# Mutating an antibody Fv against an MmcQ-like protein

The target is an MmcQ-like protein from the Bacteroidota/Chlorobiota group: MDIEQARELCLSLPQVEESFPFDDVTLVMKVAGKMFALIPLDSEKKVIALKCDPDRSEHLRMHYEGITGAFHMNKRHWNSVALDSDAPADLIARLIRHSYALVVSKLPKYIRTQPPFDGVQEEQLV

The starting Fv, with its heavy and light chains each numbered sequentially, is: VH: QVQLVQSGAEVKKPGASVKVSCKASGYNFIYLILNWVRQATGQGLEWMGWMLQYFGTTGYAQKFQGRVTMTRNTSISTAYMELSSLRSEDTAVYYCARLLRPLRGEPPKYKTVWGQGTTVTVSS VL: QSVLTQPPSVSAAPGQKVTISCSGSSSNIDSYDVYWYQQLPGTAPKLLIYSNNKRPSGIPDRFSGSKSGTSATLGITGLQTGDEADYYCGTTKGRNGAGWVFGGGTKLTVL

The two are predicted to dock like this:
């Protein structure tokens, strides 16, 4: 998976906005004003930082060299996922959807039960 | 580069449905976001919606919500757009397209590509 | 009516310069990148300008784009008869409901 593919997967999810809120080189994906993905554009190592359930995060880091605690982020809730590593592209795609679903699950009920969020479910890791 | 080849022309009666296909090659199909755009004779371009092939997630233009359905068959790298309850006003050329949205500060890695178009005629 | 407004037609002689305007609002052109497409008779549209003022590979530099406030402009210098086409502006309309918006189109005639 490359950066453009990861970006397109993120932008395909309902009501995603991309922006550069911190600097000119850190692409951030938000839903309802909340971050679910960060993509540093200036690093040699191509990564995406994603939210993950804490227990799943620990399992993923133990199993994949390409999945580590996110630098400058809460490592309990954020992983750095290498796009070109032992982590399969299908897993990375599901982790993107999982991060999005976690953020949507924390939205107020009157928002998350309305279109387009009413069909969003926590992504199962397969 | 991505190539998009669409199904042939169709003639339909009012009230029928049409399903247009778009076969992609030269790129991994599941990572494509494909847009559908139509153009009535002598008229402008009208965006209908998009689908990401990986997730099957879609965004439909409000005008077509409830009448348009986008699907795909990933095993044959083919996307579909179905428009129901056809009217004479739906007579148009229908395009599938990969519309470039460049990442800021990056040279574009992919090109914008349009299918050849599919003429749909709705007449009684 | 189209959300993005273009003149229905423009014309100029070979070798001259022509400009094609695209008028929008704070919710589209001011906020999002502008794209220009050329549609030659009987063909699919072709990307001409992306990200307001950038040309894809293979597009000559006599085609230019600019944006100021809620308005965008396509410029064509050294006009050729092969430039007779329909020209469309477009924007990506953020996550708030629509993926793309196109202008009504401008027919360029080279006299």

All structures and outcomes here are model predictions, and none has been checked at the bench.

1. Heavy R104I is predicted to bind worse than the starting design. In CDR-H3, the arginine lies against target F20 and forms a salt bridge with target D24. Isoleucine is hydrophobic enough to suit a phenyl ring, but it has neither the reach nor the charge to pair with the aspartate. That is the likely cost, though the mutant cannot be placed reliably on the target.

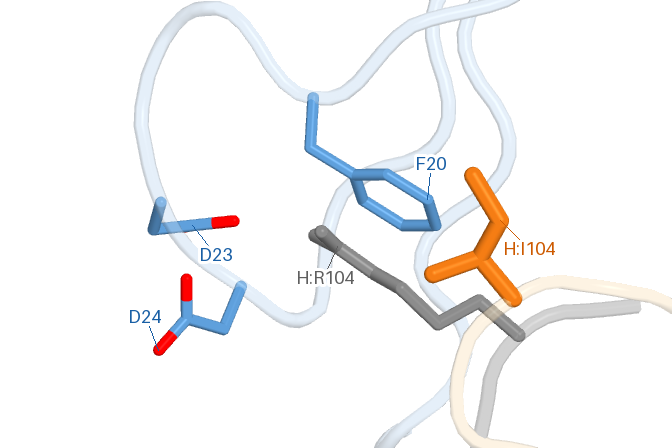
Heavy R104I near target F20, D23 and D24, with the old side chain in gray, the new one in orange and the target's residues in blue. Here and below, any dashes link polar atoms that lie close in one sampled model; only those that persist from model to model count as bonds in the text.

2. Heavy L103D also underperforms the start in silico. This CDR-H3 leucine rests against target E4 and R7, whose charged tips sit on hydrocarbon stems. Aspartate might in principle pair with the arginine, but it gives up nonpolar surface and brings a negative charge near the glutamate. With no trustworthy pose for the mutant, those drawbacks remain an inference.

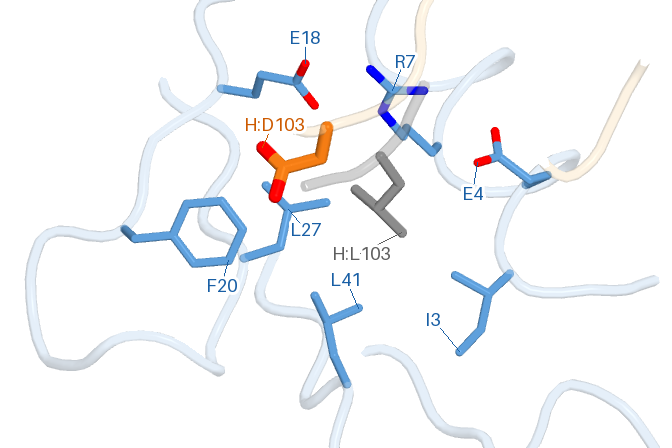
Heavy L103D laid onto the earlier design's pose, among target I3, E4, R7, E18, F20, L27 and L41.

3. Heavy K109Y is a poorer predicted binder than the start. The lysine, another CDR-H3 residue, makes a salt bridge with target D2. Tyrosine can donate a hydrogen bond, but it is neutral and much less flexible. Its contacts are uncertain, and the simplest reading is that this acidic spot favors a positive partner.

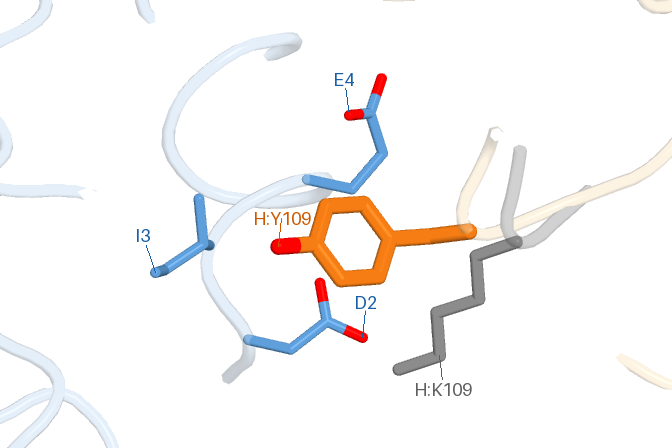
Heavy K109Y beside target D2, I3 and E4.

4. Heavy E106Y is predicted to bind far better than the start. The CDR-H3 glutamate only grazes target L41, whereas the tyrosine settles against target E4, and heavy K109 gains a backbone hydrogen bond to that same residue. The mutation probably helps in two ways, removing a negative charge near an acidic stretch of the target and supplying a broad ring for packing. This mutant becomes the running best.

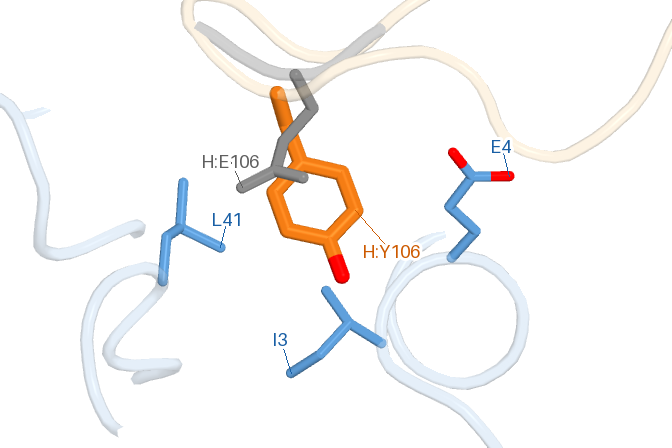
Heavy E106Y with target I3, E4 and L41.

5. Heavy W50Q leaves predicted binding about the same. The CDR-H2 tryptophan leans on target S12, while glutamine finds no lasting partner. Heavy Y110 also stops packing against target D2, and light R95 loses its salt bridge to target E17. The contacts do not explain why these losses cost so little. The running best keeps its tryptophan.

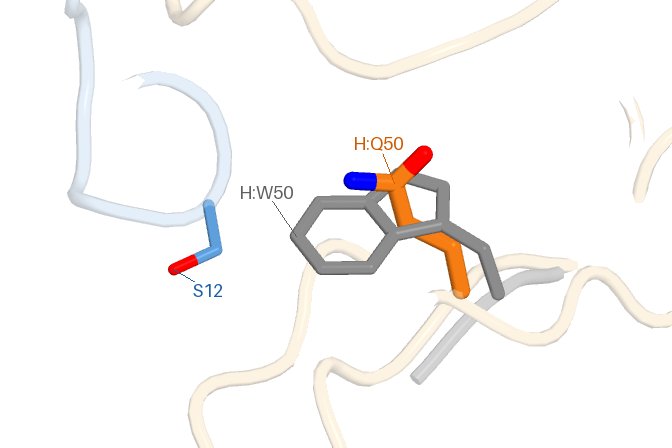
Heavy W50Q next to target S12.

6. Heavy Y54H is computed to be roughly neutral. In CDR-H2, the tyrosine covers target L9 and A93 and hydrogen-bonds to target D90, all of them helical residues. Histidine keeps both packing contacts and drops the hydrogen bond, which suggests that a flat ring matters more here than the hydroxyl. The mutation is not carried forward.

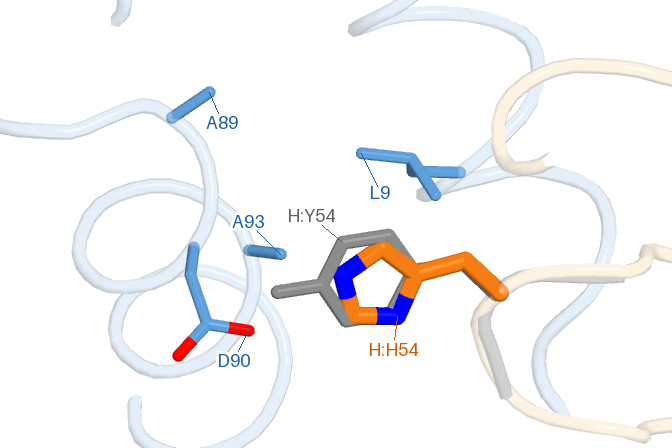
Heavy Y54H with target L9, A89, D90 and A93.

7. Heavy Y54L is predicted to bind far worse than the running best. Leucine merely brushes target D90 and A93 and no longer packs against target L9. Its neighbors suffer too: heavy F55 loses target L9 and L13, and heavy T57 loses its hydrogen bond to the backbone of target S12. Since histidine is tolerated, ring shape seems to count for more than hydrophobicity, perhaps because it helps seat the whole loop.

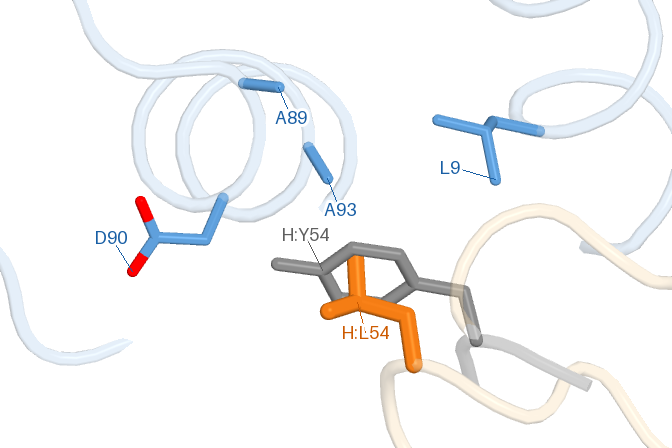
Heavy Y54L with target L9, A89, D90 and A93.

8. Heavy F55D is computed to be strongly unfavorable. The CDR-H2 phenylalanine sits on a largely nonpolar patch formed by target L9, L13 and A93, together with R97. Aspartate could conceivably pair with that arginine, but no dependable pose emerges. A small charged group probably cannot cover the patch, and stripping away its water beside two leucines would be costly.

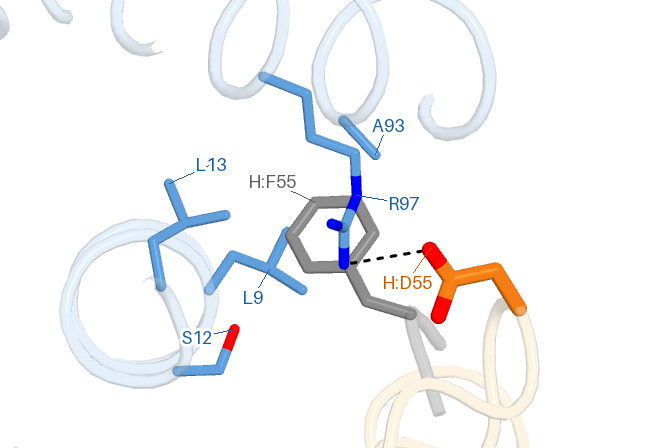
Heavy F55D among target L9, S12, L13, A93 and R97.

9. Heavy L52I is a far poorer predicted binder than the running best. The CDR-H2 leucine fits against target L9 and S12, and with isoleucine the binding geometry becomes uncertain. The two side chains match in size and are similarly hydrophobic, so shape is the likely issue. Isoleucine branches closer to the backbone, which may crowd the loop or spoil its fit against the helix.

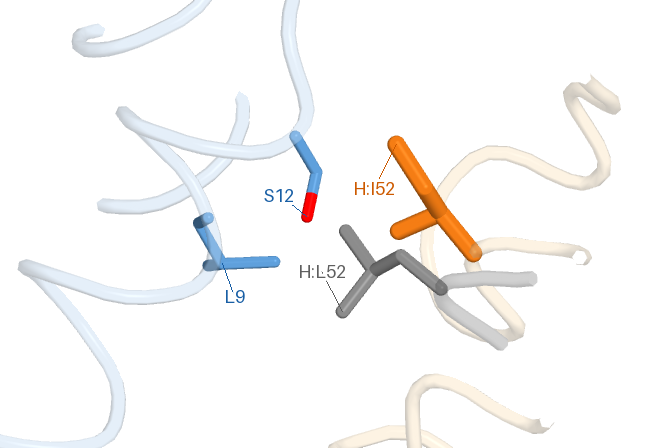
Heavy L52I beside target L9 and S12.

10. Heavy Y31N underperforms the running best in silico by a wide margin. This CDR-H1 tyrosine spreads across target M1, Q5 and L9, at the beginning of the target's chain. Asparagine is much shorter and more polar, and presumably cannot span that surface. The modelled complex is too uncertain to say what it touches instead.

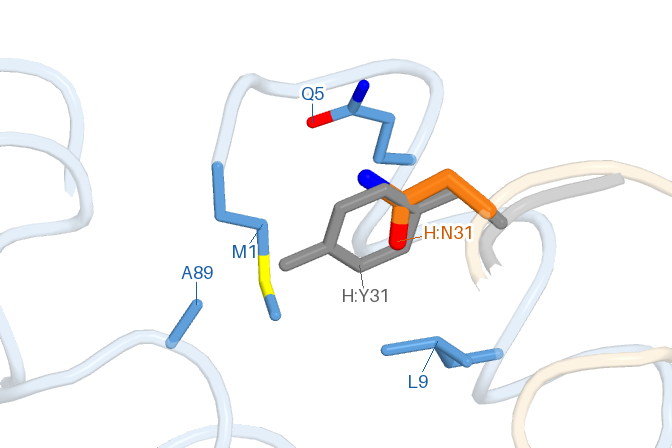
Heavy Y31N laid onto the earlier design's pose, with target M1, Q5, L9 and A89.

11. Heavy T57D is predicted to bind much worse. The CDR-H2 threonine nestles against target S12 and hydrogen-bonds to both its side chain and its backbone. Aspartate trades all this for a salt bridge with target R97. Although heavy Y106 picks up target L41, heavy F55 comes away from target L9 and L13, and heavy R104 from target F20. The new charge pair apparently cannot repay the lost hydrogen bonds and packing.

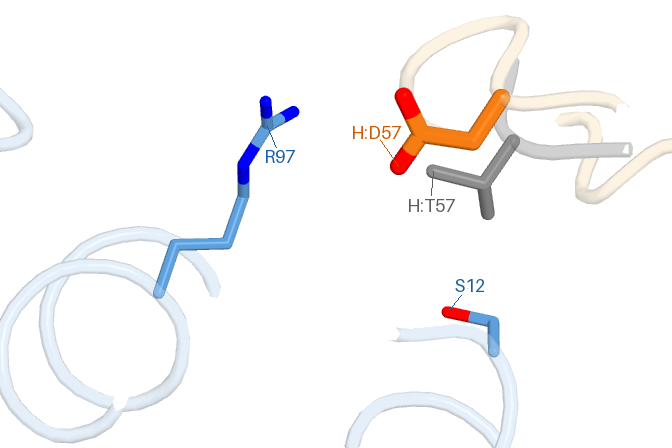
Heavy T57D with target S12 and R97.

12. Heavy L103Y is computed to be unfavorable. In the running best, the leucine contacts target R7, L27 and L41, and tyrosine meets the very same residues, so the contacts alone do not account for the drop. Taken with the aspartate mutant, the result suggests a site that prefers a medium-sized, wholly nonpolar side chain.

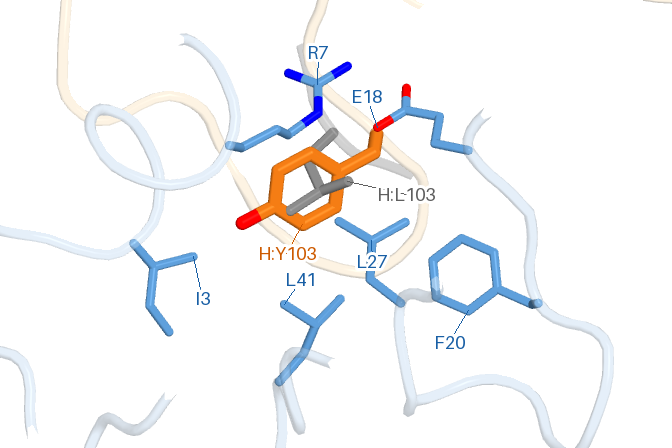
Heavy L103Y among target I3, R7, E18, F20, L27 and L41.

13. Light N96R performs on a par with the running best in silico. The CDR-L3 asparagine hydrogen-bonds to the backbone of target L11. Arginine instead lies along target Q15 and forms a salt bridge with target E17, while heavy Y106 gains contact with target L41. This looks like an even exchange, and the asparagine stays.

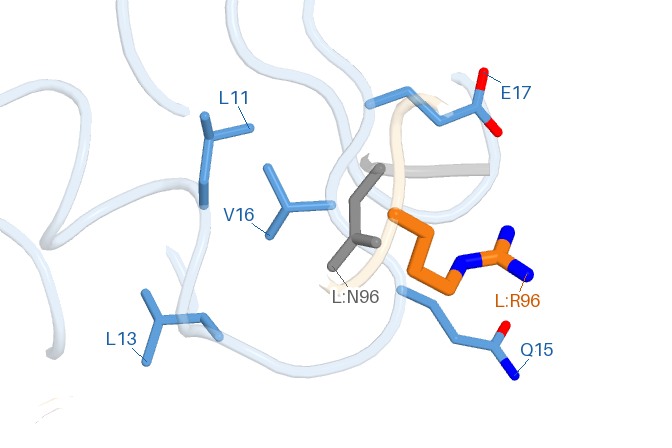
Light N96R near target L11, L13, Q15, V16 and E17.

14. Heavy Y31Q is a much poorer predicted binder. Glutamine reaches farther than asparagine, but it still lacks the broad face that tyrosine lays over target M1, Q5 and L9, and again no reliable pose results. With both amides faring badly, the large aromatic ring appears to be what this position needs.

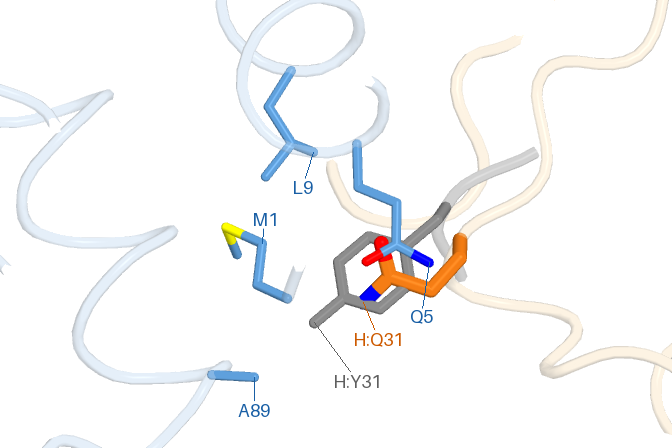
Heavy Y31Q laid onto the earlier design's pose, with target M1, Q5, L9 and A89.

15. Light A98L far outperforms the running best in silico. The CDR-L3 alanine makes no consistent contact with the target, whereas leucine reaches target L11. Nearby, light R95 gains packing against target Q15. The longer side chain plausibly covers nonpolar surface that a methyl group leaves exposed. The mutation is kept, making the running best heavy E106Y + light A98L.

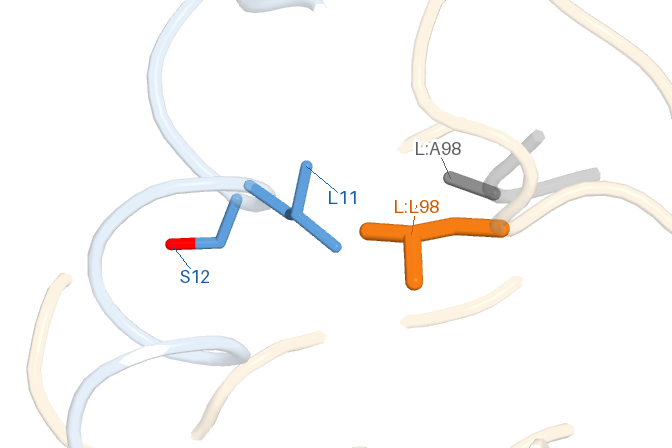
Light A98L beside target L11 and S12.

16. Light K93E is predicted to bind better. Neither lysine nor glutamate holds a contact with the target from this CDR-L3 position, so the effect seems indirect. Heavy L32 now meets target Q5, heavy I33 makes a backbone hydrogen bond to target E8, and heavy L52 packs against that glutamate too. Meanwhile, heavy Y27 loses its hydrogen bond to target Q5, and light N96 its packing against target L11. The charge reversal may shift how the loops settle, though the contacts do not show how. It joins the running best.

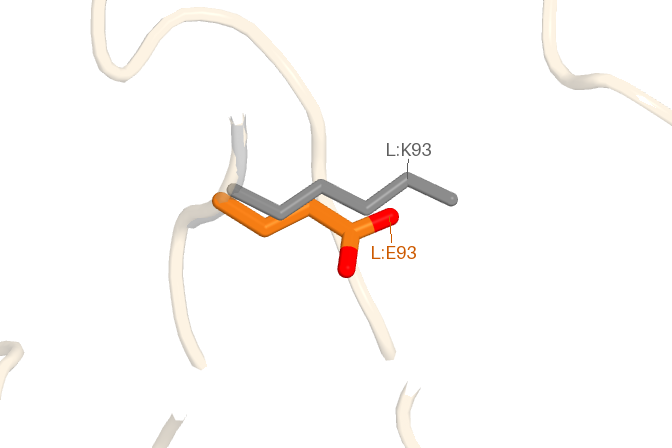
Light K93E, with no target residue close enough to be drawn.

17. Heavy W50H is computed to be highly unfavorable. Histidine gives up the tryptophan's contact with target S12 and makes no stable one of its own. Heavy Y27 regains its hydrogen bond to target Q5, but the rest of CDR-H1 loosens: heavy Y31 loses target A89, heavy L32 loses target Q5, and heavy I33 loses its backbone bond to target E8. Glutamine also lost the serine contact and was tolerated, so that loss alone is an unlikely cause. The difference may lie in histidine itself or in the light-chain mutations added since. The running best is unchanged.

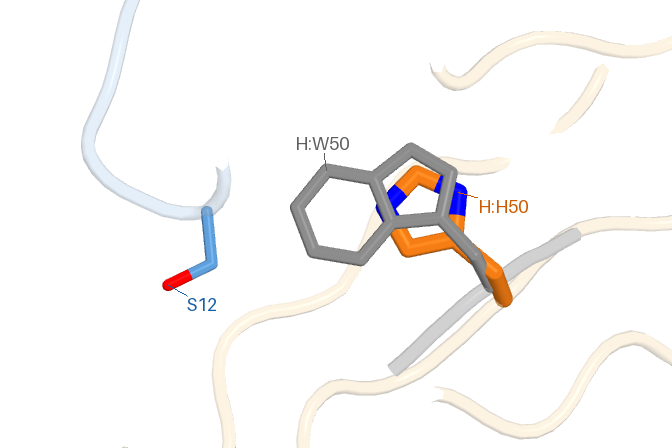
Heavy W50H next to target S12.

The best design overall is heavy E106Y + light A98L + light K93E. It has a confidently modelled interface and is predicted to bind far better than the start.

Its sequence is: VH: QVQLVQSGAEVKKPGASVKVSCKASGYNFIYLILNWVRQATGQGLEWMGWMLQYFGTTGYAQKFQGRVTMTRNTSISTAYMELSSLRSEDTAVYYCARLLRPLRGYPPKYKTVWGQGTTVTVSS VL: QSVLTQPPSVSAAPGQKVTISCSGSSSNIDSYDVYWYQQLPGTAPKLLIYSNNKRPSGIPDRFSGSKSGTSATLGITGLQTGDEADYYCGTTEGRNGLGWVFGGGTKLTVL

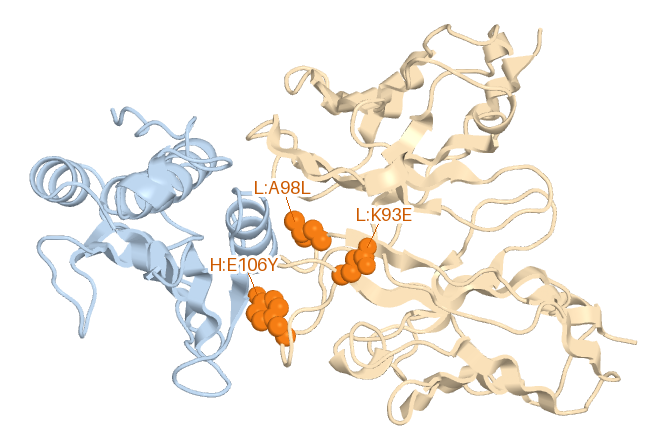
The whole final complex, with the target in pale blue, the binder in pale orange and the side chains that differ from the start as orange spheres.

What does this target want from a binder? On the helical surface around target L9, S12 and A93, the predictions favor rings and close fit: tyrosine at heavy 31, leucine at heavy 52, tyrosine or histidine at heavy 54, and phenylalanine at heavy 55. Beside them, threonine at heavy 57 supplies hydrogen bonds to target S12. Tryptophan is the safest choice at heavy 50.

Around CDR-H3, they favor positive side chains facing the target's acids, with heavy R104 at target D24 and heavy K109 at target D2. Heavy R98 and R101 likewise pair with target E8, and light R95 with target E17, although no mutant tests those positions. The favored packing comes from leucine at heavy 103, tyrosine at heavy 106 against target I3 and E4, and leucine at light 98 against target L11. Glutamate at light 93 appears to help indirectly.

The predictions argue against acidic side chains at heavy 55, 57, 103 and 106, against removing the positive charges at heavy 104 and 109, and against histidine at heavy 50. They also disfavor giving up the rings at heavy 31, 54 and 55, changing the branching at heavy 52, or gaining a salt bridge at the expense of well-fitted packing and hydrogen bonds.